How does a binder grip a surface where greasy side chains lie among arginines and exposed backbone? Covering nonpolar surface generally pays, but a charged or polar group stripped of water needs a new partner. That is the problem posed by this site on TsaB, the dimerization subunit of the tRNA threonylcarbamoyltransferase complex, from the Terrabacteria group.

The target: MRILAIETATSLGSVALLQDGDPVAVITEFVPRRHLEWLAPALRQLLETTGWTVAQVEAVAVSTGPGSFTSLRIGIATAITWARAKGIPAAGVPTLDAVALGTHAAGLVCAMLDVRRGEVAGALYTRDGSIHRIMDDIVGPVAHVVERLPAGPLTFSGDALARYADAVTAMRPDAVLAPRAQWSPTAVSVGRLGWDRLARGEQDDLYRLWPIYARAPVDQA

Our starting binder, a nanobody: DVQLVESGGGLVQAGGSLRLSCAASGFTFSLNDMYWGRQAPGKGREWVSGINLFGTRKAYASSVKGRFTISRDNAKNTLYLQMNNLKPEDTALYYCVKERVDDDYYIPGRPISYYWGQGTQVTVSS

Structure prediction before any mutation:
Amino acid sequence: MRILAIETATSLGSVALLQDGDPVAVITEFVPRRHLEWLAPALRQLLETTGWTVAQVEAVAVSTGPGSFTSLRIGIATAITWARAKGIPAAGVPTLDAVALGTHAAGLVCAMLDVRRGEVAGALYTRDGSIHRIMDDIVGPVAHVVERLPAGPLTFSGDALARYADAVTAMRPDAVLAPRAQWSPTAVSVGRLGWDRLARGEQDDLYRLWPIYARAPVDQA
Amino acid sequence: DVQLVESGGGLVQAGGSLRLSCAASGFTFSLNDMYWGRQAPGKGREWVSGINLFGTRKAYASSVKGRFTISRDNAKNTLYLQMNNLKPEDTALYYCVKERVDDDYYIPGRPISYYWGQGTQVTVSS
């Protein structure tokens, strides 16, 4: 199965082509506030490098958040537009799942993203070559997330460590912090996780990946 | 400052047509999904239609589907609503609407707030 993967949750934009879950080509670039003008050229270059045609892409995987709202909208809208135009399935991938898969540590992994305004989004996984989520996303101050984690050996990853590594270490002196190179979600991880779902016959309703309707009127808020 | 300025409303007989426009400024229009909402006399606000940033996906409330067409011109920072076969129950103040998310992180499941324009009145006589 030939999969196109799109990851635009952070300033590190990433696109990949995968065959049967294995990466064939990857473009990763630091593109703060430039995802829109970057994405289409990056996708064209990816296809040119591999010699794949648009018609040879059989599915699309895309990260669905948490992430920068504008950059996620661009990536998800591109994935939906591609999937609709070609009549192919799409799979959404939680951003924290992609961070956890990209963290090369065995055992328990806490993936945490800095979601701004003094908050992080965190989730807990077991990792043994693949990931298994064992906790729903928790959003709040870093102490709030860390307090809910089990005792014992634990690797932390994700871009929240750029701001909160000292706080994590103070609360858990035995914490292992993943290398900075492993903190960002990548399209390779998104593509692998999307392929795992698609190989099981799972896919997402394109309309529900990113709804385009206003919520109920303000007098109901 | 986000500004959403609606125009094109007026008085029209049932079965008639109007085209609403929304001039947008103070944000990057081409990076935003856009919406039309309305508020009938004595009722709450309701959504009418939405369009994604590329103009490739559109949604409509069931009450207007097949009669209303949303569109956008990203080069002109303008949102449109073509309203055909108007009915008296379409009488409302019509608003251009965008999500309040420009500098924010998207967190799945967390509520989103909105910017609403001043509105343009549409009155459909029987």
């Amino acid at each position: 199965m030939r999969i196109l993967a799109i990851e635009t949750a952070t300033s590190l934009g990433s696109v990949a082509l995968l065959q049967d879950g294995d990466p064939v080509a990857v473009i990763t670039e630091f593109v703060p506030r430039r995802h829109l003008e970057w994405l289409a050229p990056a996708l064209r270059q990816l296809l040119e490098t591999t010699g794949w045609t648009v018609a040879q892409v059989e599915a699309v995987a895309v990260s669905t958040g948490p992430g920068s709202f504008t950059s996620l909208r661009i990536g998800i809208a591109t994935a939906i537009t591609w999937a609709r135009a070609k009549g192919i399935p799409a799979a959404g991938v939680p951003t924290l799942d992609a961070v956890a898969l990209g963290t090369h540590a065995a055992g328990l992994v806490c993936a945490m993203l800095d979601v701004r305004r003094g908050e992080v989004a965190g989730a807990l996984y077991t990792r043994d070559g693949s990931i298994h989520r064992i906790m729903d996303d928790i959003v709040g101050p870093v102490a709030h997330v860390v307090e809910r984690l089990p005792a014992g050996p634990l690797t932390f990853s994700g871009d929240a460590l750029a701001r909160y590594a000292d706080a994590v270490t103070a609360m858990r002196p035995d914490a292992v912090l993943a290398p900075r190179a492993q903190w960002s979600p990548t399209a390779v991880s998104v593509g692998r996780l999307g392929w795992d779902r698609l190989a099981r016959g799972e896919q997402d309703d394109l309309y529900r990946l990113w709804p385009i309707y206003a919520r109920a009127p303000v007098d109901q808020a | 400052d986000v500004q959403l300025v609606e125009s094109g409303g007026g008085l029209v007989q049932a079965g008639g047509s109007l085209r609403l426009s929304c001039a947008a400024s103070g944000f990057t229009f081409s990076l935003n999904d856009m919406y039309w909402g309305r508020q009938a006399p004595g009722k709450g606000r309701e959504w009418v239609s939405g369009i994604n940033l590329f103009g490739t996906r559109k949604a409509y409330a069931s009450s207007v589907k097949g009669r209303f067409t949303i569109s956008r011109d990203n080069a002109k920072n303008t949102l449109y609503l073509q309203m055909n076969n108007l009915k008296p129950e379409d009488t409302a103040l019509y608003y251009c609407v965008k999500e309040r998310v420009d500098d924010d992180y998207y967190i799945p499941g967390r509520p989103i707030s909105y910017y609403w324009g001043q509105g343009t009145q549409v009155t459909v006589s029987s």

Numbering runs sequentially along each chain, without an antibody scheme. Every structure and binding change here is computed, and none has been measured. Each round alters the best design so far, which we call the parent.

If the binder carries N to M at position 32, in CDR1, does its binding get stronger? The asparagine only grazes target R73.

Prediction: No, it weakens instead. Methionine also just brushes R73, while binder Y35 loses target Y213 and binder A59 loses target I212. The cost may therefore be indirect.

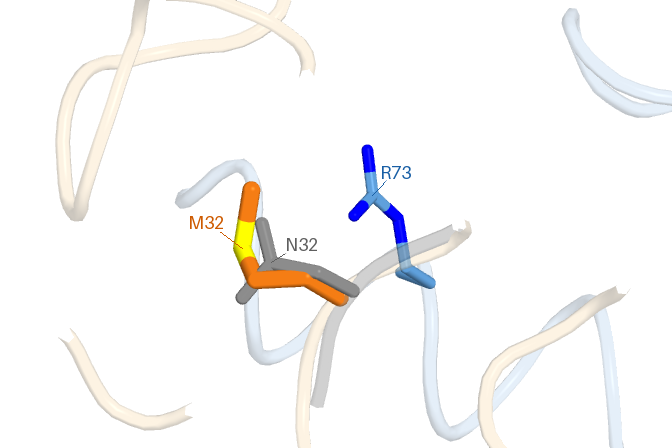
N to M at position 32 near target R73, with the old side chain gray, the new one orange and the target's residues blue. In every panel, a dashed line is a polar contact in that particular model; a bond that most other predictions lack is treated as absent in the text.

Does D to Y at position 102, in CDR3, reduce binding? The aspartate has no lasting contact with the target.

Prediction: No, binding holds. Tyrosine rests against target R117, but among other changes binder T56 loses its hydrogen bond to target T81. Gains and losses may cancel, and the parent stays.

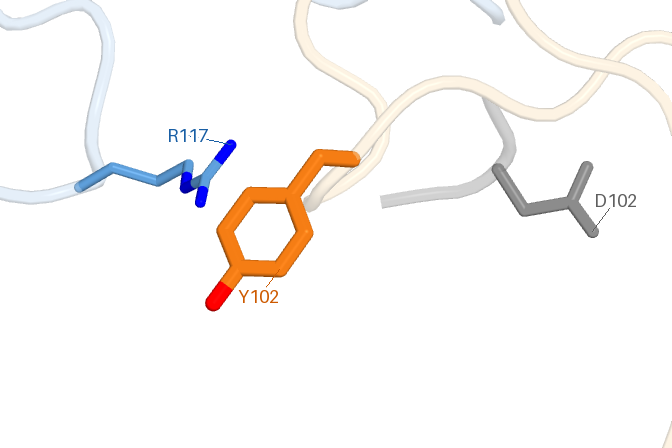
D to Y at position 102 near target R117, with the old binder laid onto the new pose.

Does Y to S at position 106, in CDR3, strengthen binding? The tyrosine lies against target F69, L72 and W210, and its backbone hydrogen-bonds to that of target G67.

Prediction: No, binding gets much weaker. Serine keeps the backbone bond and F69 but loses L72 and W210. The large ring probably fills a nonpolar space that serine leaves empty.

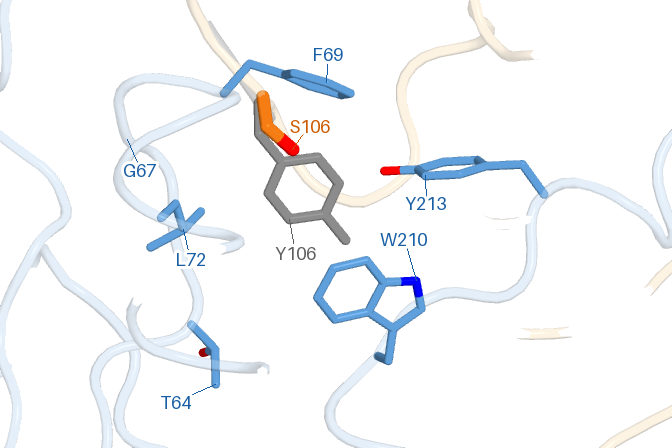
Y to S at position 106, with target G67, F69, L72 and W210.

What is your opinion: does D to V at position 33, in CDR1, push affinity up or down? The aspartate forms a salt bridge with target R73 and a hydrogen bond to target W210.

Prediction: Down. Valine touches W210 but makes neither polar bond, and the binder shifts on the target. This spot seems to need a partner for the arginine's charge.

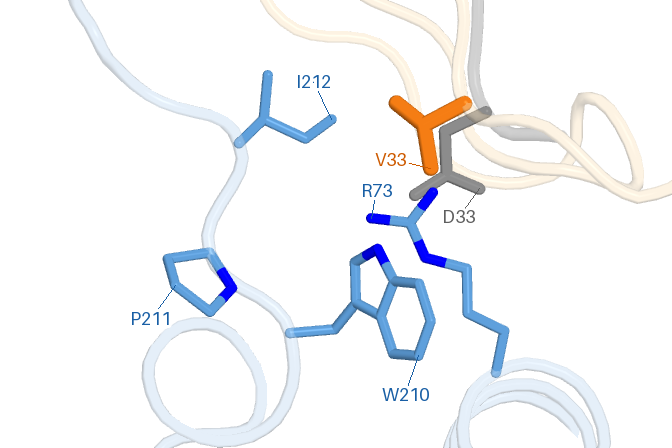
D to V at position 33, with target R73 and W210.

Does L to Y at position 31, in CDR1, improve complementarity? The leucine touches target L36, T70 and I74, and its backbone hydrogen-bonds to target R73.

Prediction: Yes, binding improves, and this design becomes the parent. Tyrosine keeps those contacts except I74, and binder D104 now leans on target F69. The contacts alone do not explain the gain.

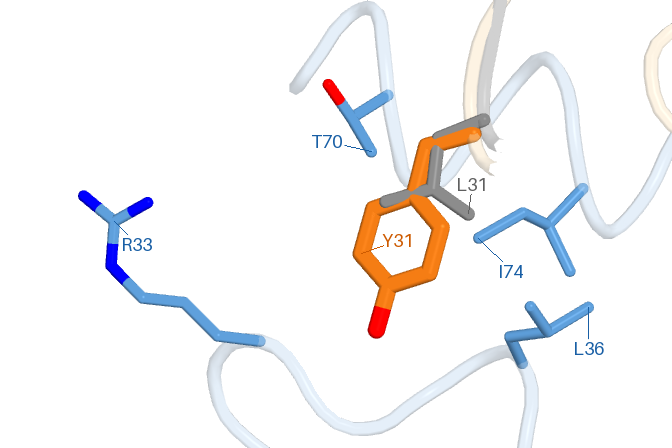
L to Y at position 31, with target R33, L36, T70 and I74.

If the binder carries Y to E at position 31 and D to H at position 104, does binding get stronger? The tyrosine touches target L36 and T70, while the CDR3 aspartate hydrogen-bonds to target S68, T70 and the F69 backbone.

Prediction: No, binding stays about the same, so the parent remains. Glutamate keeps the tyrosine's contacts and adds target I74, while histidine trades the aspartate's bonds for one to target R117. Both substitutions may be tolerated, or one may offset the other.

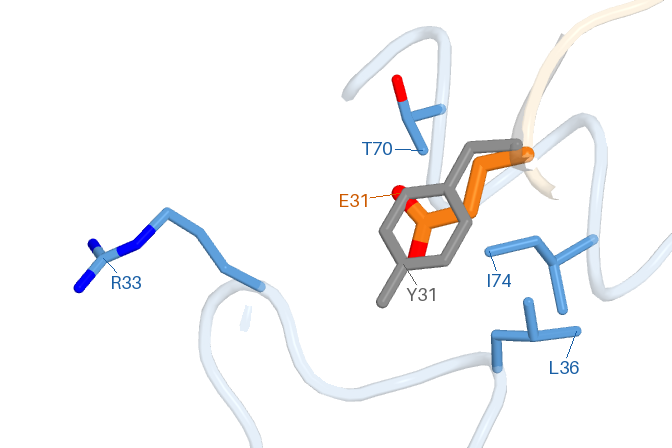
Y to E at position 31, with target L36, T70 and I74.

Does Y to E at position 105, in CDR3, reduce binding? The tyrosine covers target P66, G67, V115 and R116.

Prediction: Yes, it reduces it. Glutamate gains a salt bridge with R116 and a hydrogen bond to the target's S68 backbone, but gives up P66, and binder D104 loses its own bond to S68. The new bonds may not repay the cost of taking a charge out of water.

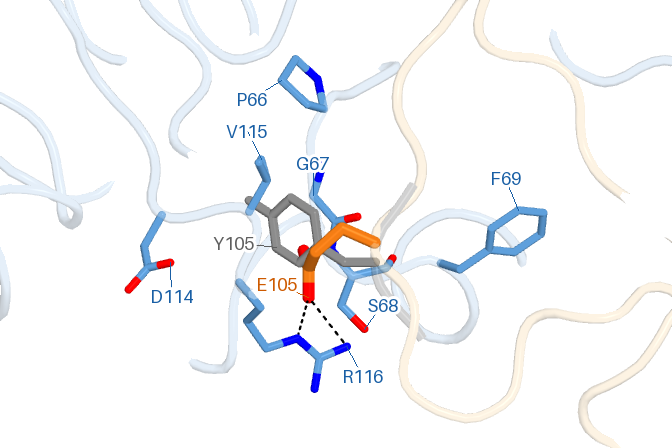
Y to E at position 105, with target P66, S68, V115 and R116.

Does F to S at position 54, in CDR2, strengthen binding? The phenylalanine sits against L36 and A77, both in target helices.

Prediction: No, binding gets far weaker. Serine finds no stable contact, probably because it is too small and polar to cover this hydrophobic patch.

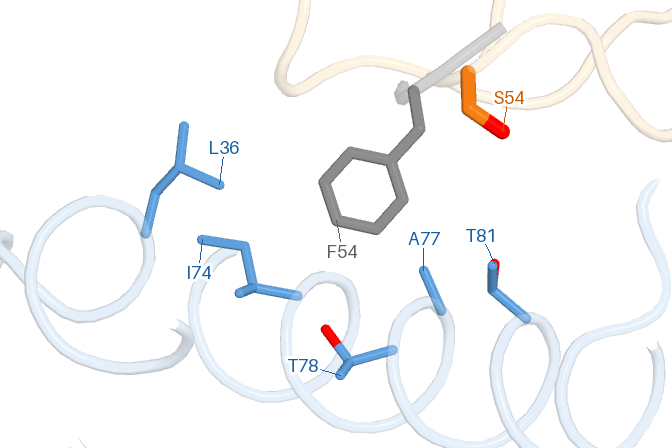
F to S at position 54, with target L36 and A77.

Which way would you say affinity moves with Y to I at position 35 and Y to T at position 105? Binder Y35, in CDR1, touches target I212 and Y213, while binder Y105 covers target P66, G67, V115 and R116.

Prediction: Down. Isoleucine merely skims target A214, and threonine keeps only V115. Lost packing is the likely cause, though we cannot divide the blame between the substitutions.

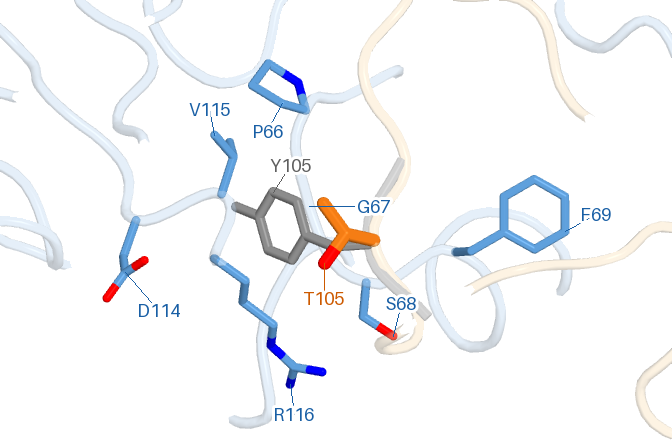
Y to T at position 105, with target P66, G67, V115 and R116.

Do N to W at position 32 and V to L at position 101 improve complementarity? The asparagine hardly reaches target R73, and the valine, in CDR3, rests on target F69.

Prediction: No, binding worsens greatly. Tryptophan presses against F69 and R73, leucine leaves F69 and only grazes target T70, and the binder moves. Added bulk may crowd this region, but the round isolates neither substitution.

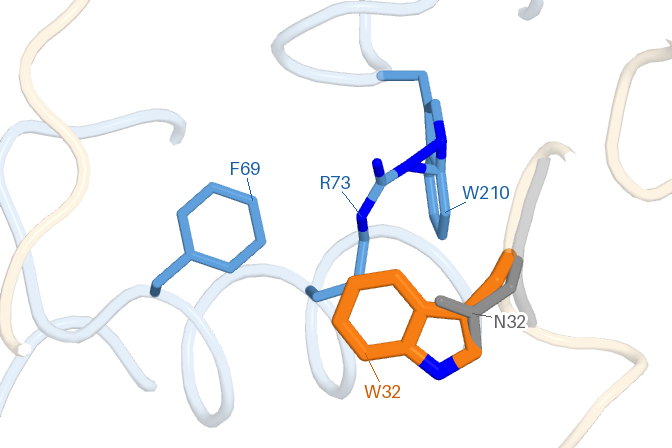
N to W at position 32, with target F69, R73 and W210 and the old binder laid onto the new pose.

If the binder carries D to E at position 33, does binding get stronger? Recall that the aspartate bonds to target R73 and W210.

Prediction: No, it weakens instead. Glutamate touches both and keeps the hydrogen bond to W210, but the salt bridge disappears. An extra methylene apparently puts the same charge out of position.

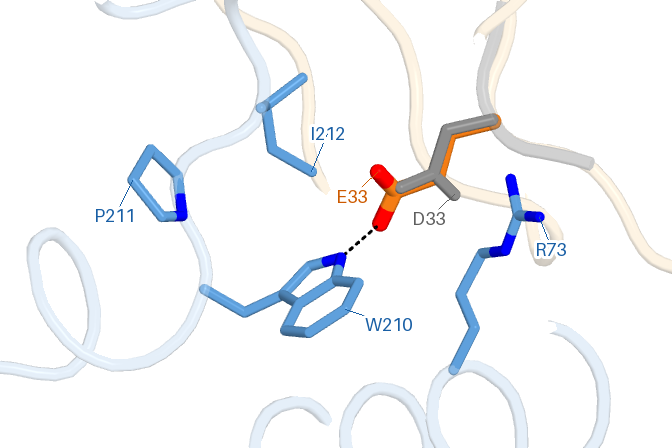
D to E at position 33, with target R73 and W210.

Do R to F at position 57 and Y to I at position 105 reduce binding? The CDR2 arginine sits near target R84, touches target I212 and hydrogen-bonds to the target's W210 backbone. The tyrosine covers target P66, G67, V115 and R116.

Prediction: No, they increase it, and both pass into the parent. Phenylalanine nestles among target R84, Y207, I212 and Y213, while isoleucine keeps V115 and R116. Replacing a repulsion between positive charges with aromatic packing plausibly helps, although neither substitution is tested alone.

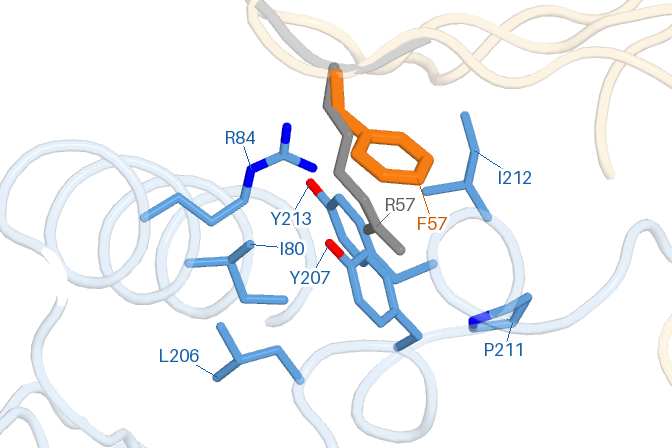
R to F at position 57, with target R84, Y207, I212 and Y213.

Does I to L at position 51, in CDR2, strengthen binding? The isoleucine makes only glancing contact with target I212.

Prediction: No, binding stays about the same, and we keep the parent. Leucine is just as marginal there, so the target probably senses little difference between the isomers.

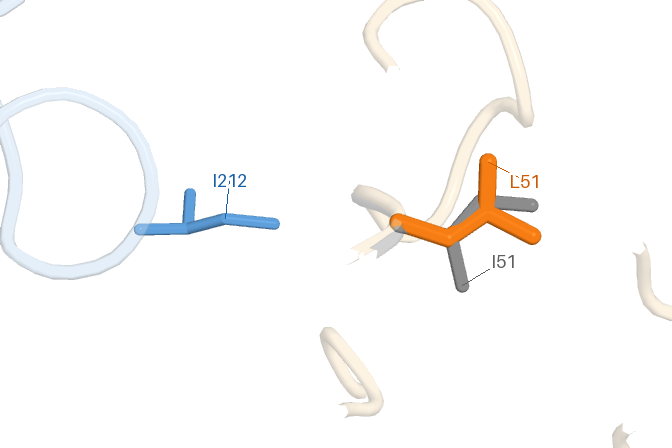
I to L at position 51, with target I212.

What do you think: do N to W at position 32 and D to W at position 33 push affinity up or down? The asparagine brushes target R73, while the aspartate bonds to target R73 and W210 and touches target I212.

Prediction: Far down. Binder W32 meets target F69, and binder W33 spreads over target R73, I76, A77, W210 and P211. Yet the aspartate's polar bonds vanish and the binder is displaced, which suggests that broader contact cannot make up for a poorer fit.

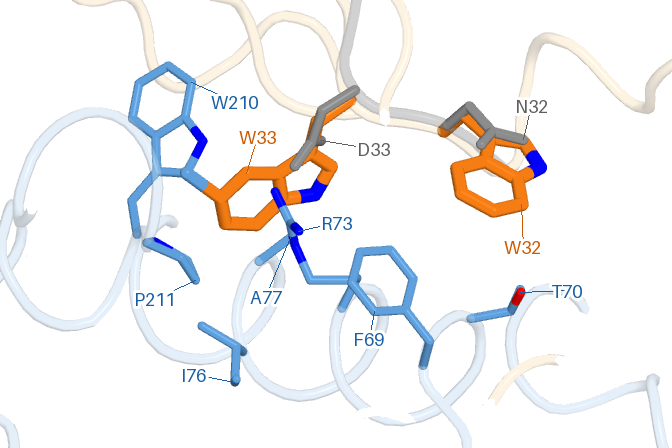
N to W at position 32 and D to W at position 33, with target F69, R73 and W210.

Does V to I at position 101 improve complementarity? The valine lies against target F69.

Prediction: No, binding is essentially unchanged, and the parent stays. Isoleucine touches the same ring, so its extra carbon seems to fit without adding anything useful.

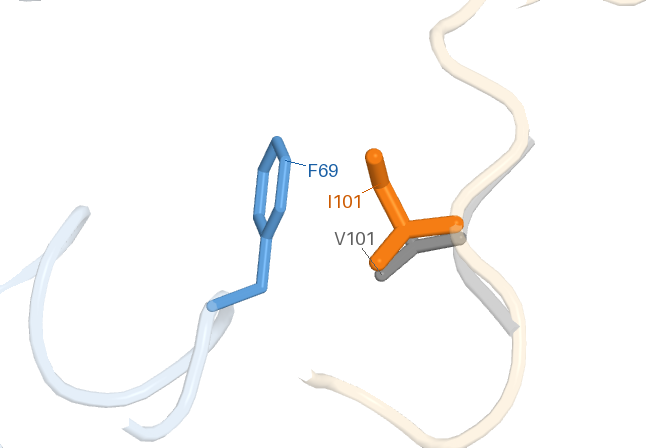
V to I at position 101, with target F69.

If the binder carries D to E at position 103, in CDR3, does binding get stronger? The aspartate touches target R116 and R117, with a hydrogen bond from its backbone to the former and a salt bridge to the latter.

Prediction: No, it stays about the same, and the parent is kept. Glutamate still touches both arginines but loses both bonds. Perhaps water competes well for these groups, leaving the bonds worth little.

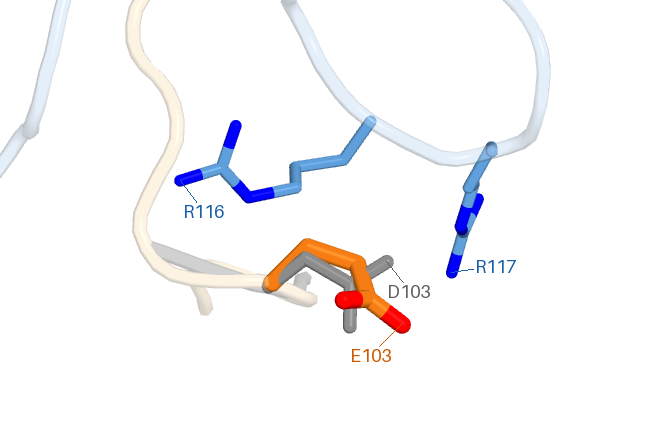
D to E at position 103, with target R116 and R117.

Does F to L at position 54 reduce binding? In this parent, the phenylalanine touches target L36, A77 and T78.

Prediction: No, it increases it, and the substitution is kept. Leucine retains only A77, but binder L53 gains target I74 and A77, and binder N52 trades target Y213 for W210. Unlike serine, leucine preserves a nonpolar contact, and it may let its neighbors settle better than the ring does.

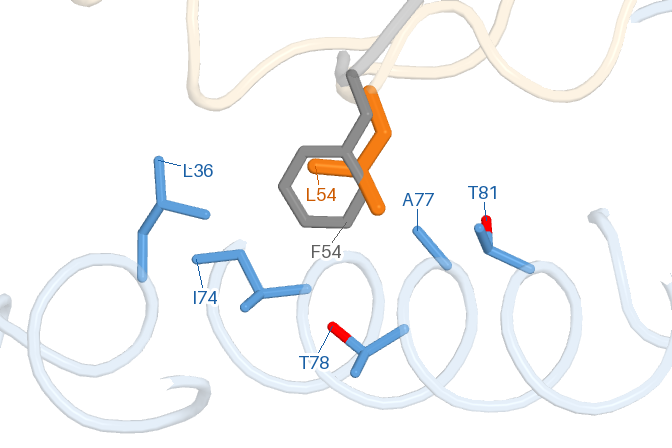
F to L at position 54, with target L36, I74, A77 and T78.

That round yields the best design overall, predicted to bind far better than the start, with a confidently modelled interface. It carries L to Y at position 31, F to L at position 54, R to F at position 57 and Y to I at position 105.

The final binder: DVQLVESGGGLVQAGGSLRLSCAASGFTFSYNDMYWGRQAPGKGREWVSGINLLGTFKAYASSVKGRFTISRDNAKNTLYLQMNNLKPEDTALYYCVKERVDDDIYIPGRPISYYWGQGTQVTVSS

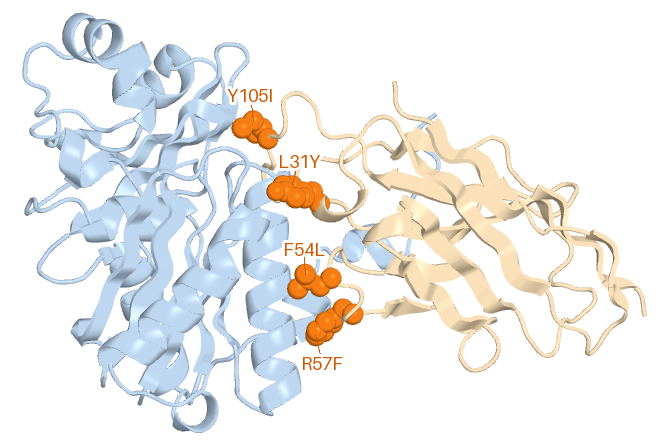
The whole final complex, with the target pale blue, the binder pale orange and the side chains that differ from the start as orange spheres.

So what does this target want? Along its helices, the predictions favor nonpolar cover of a suitable size: leucine at binder position 54 against target A77, and tyrosine at binder position 106 against target F69 and L72. They prefer tyrosine to leucine at binder position 31, where in the final model it also hydrogen-bonds to target E37 and the R33 backbone. As a pair, they favor binder F57 beside target R84 and Y207, and binder I105 over target V115 and R116.

For charge, the predictions favor aspartate at binder position 33, paired with target R73, where even glutamate falls short. They are more lenient about conservative substitutions at binder positions 51, 101 and 103. In the binder, they disfavor serine at 54 or 106, glutamate at 105, shrinking Y35 and Y105 together, and added bulk around 32 and 33.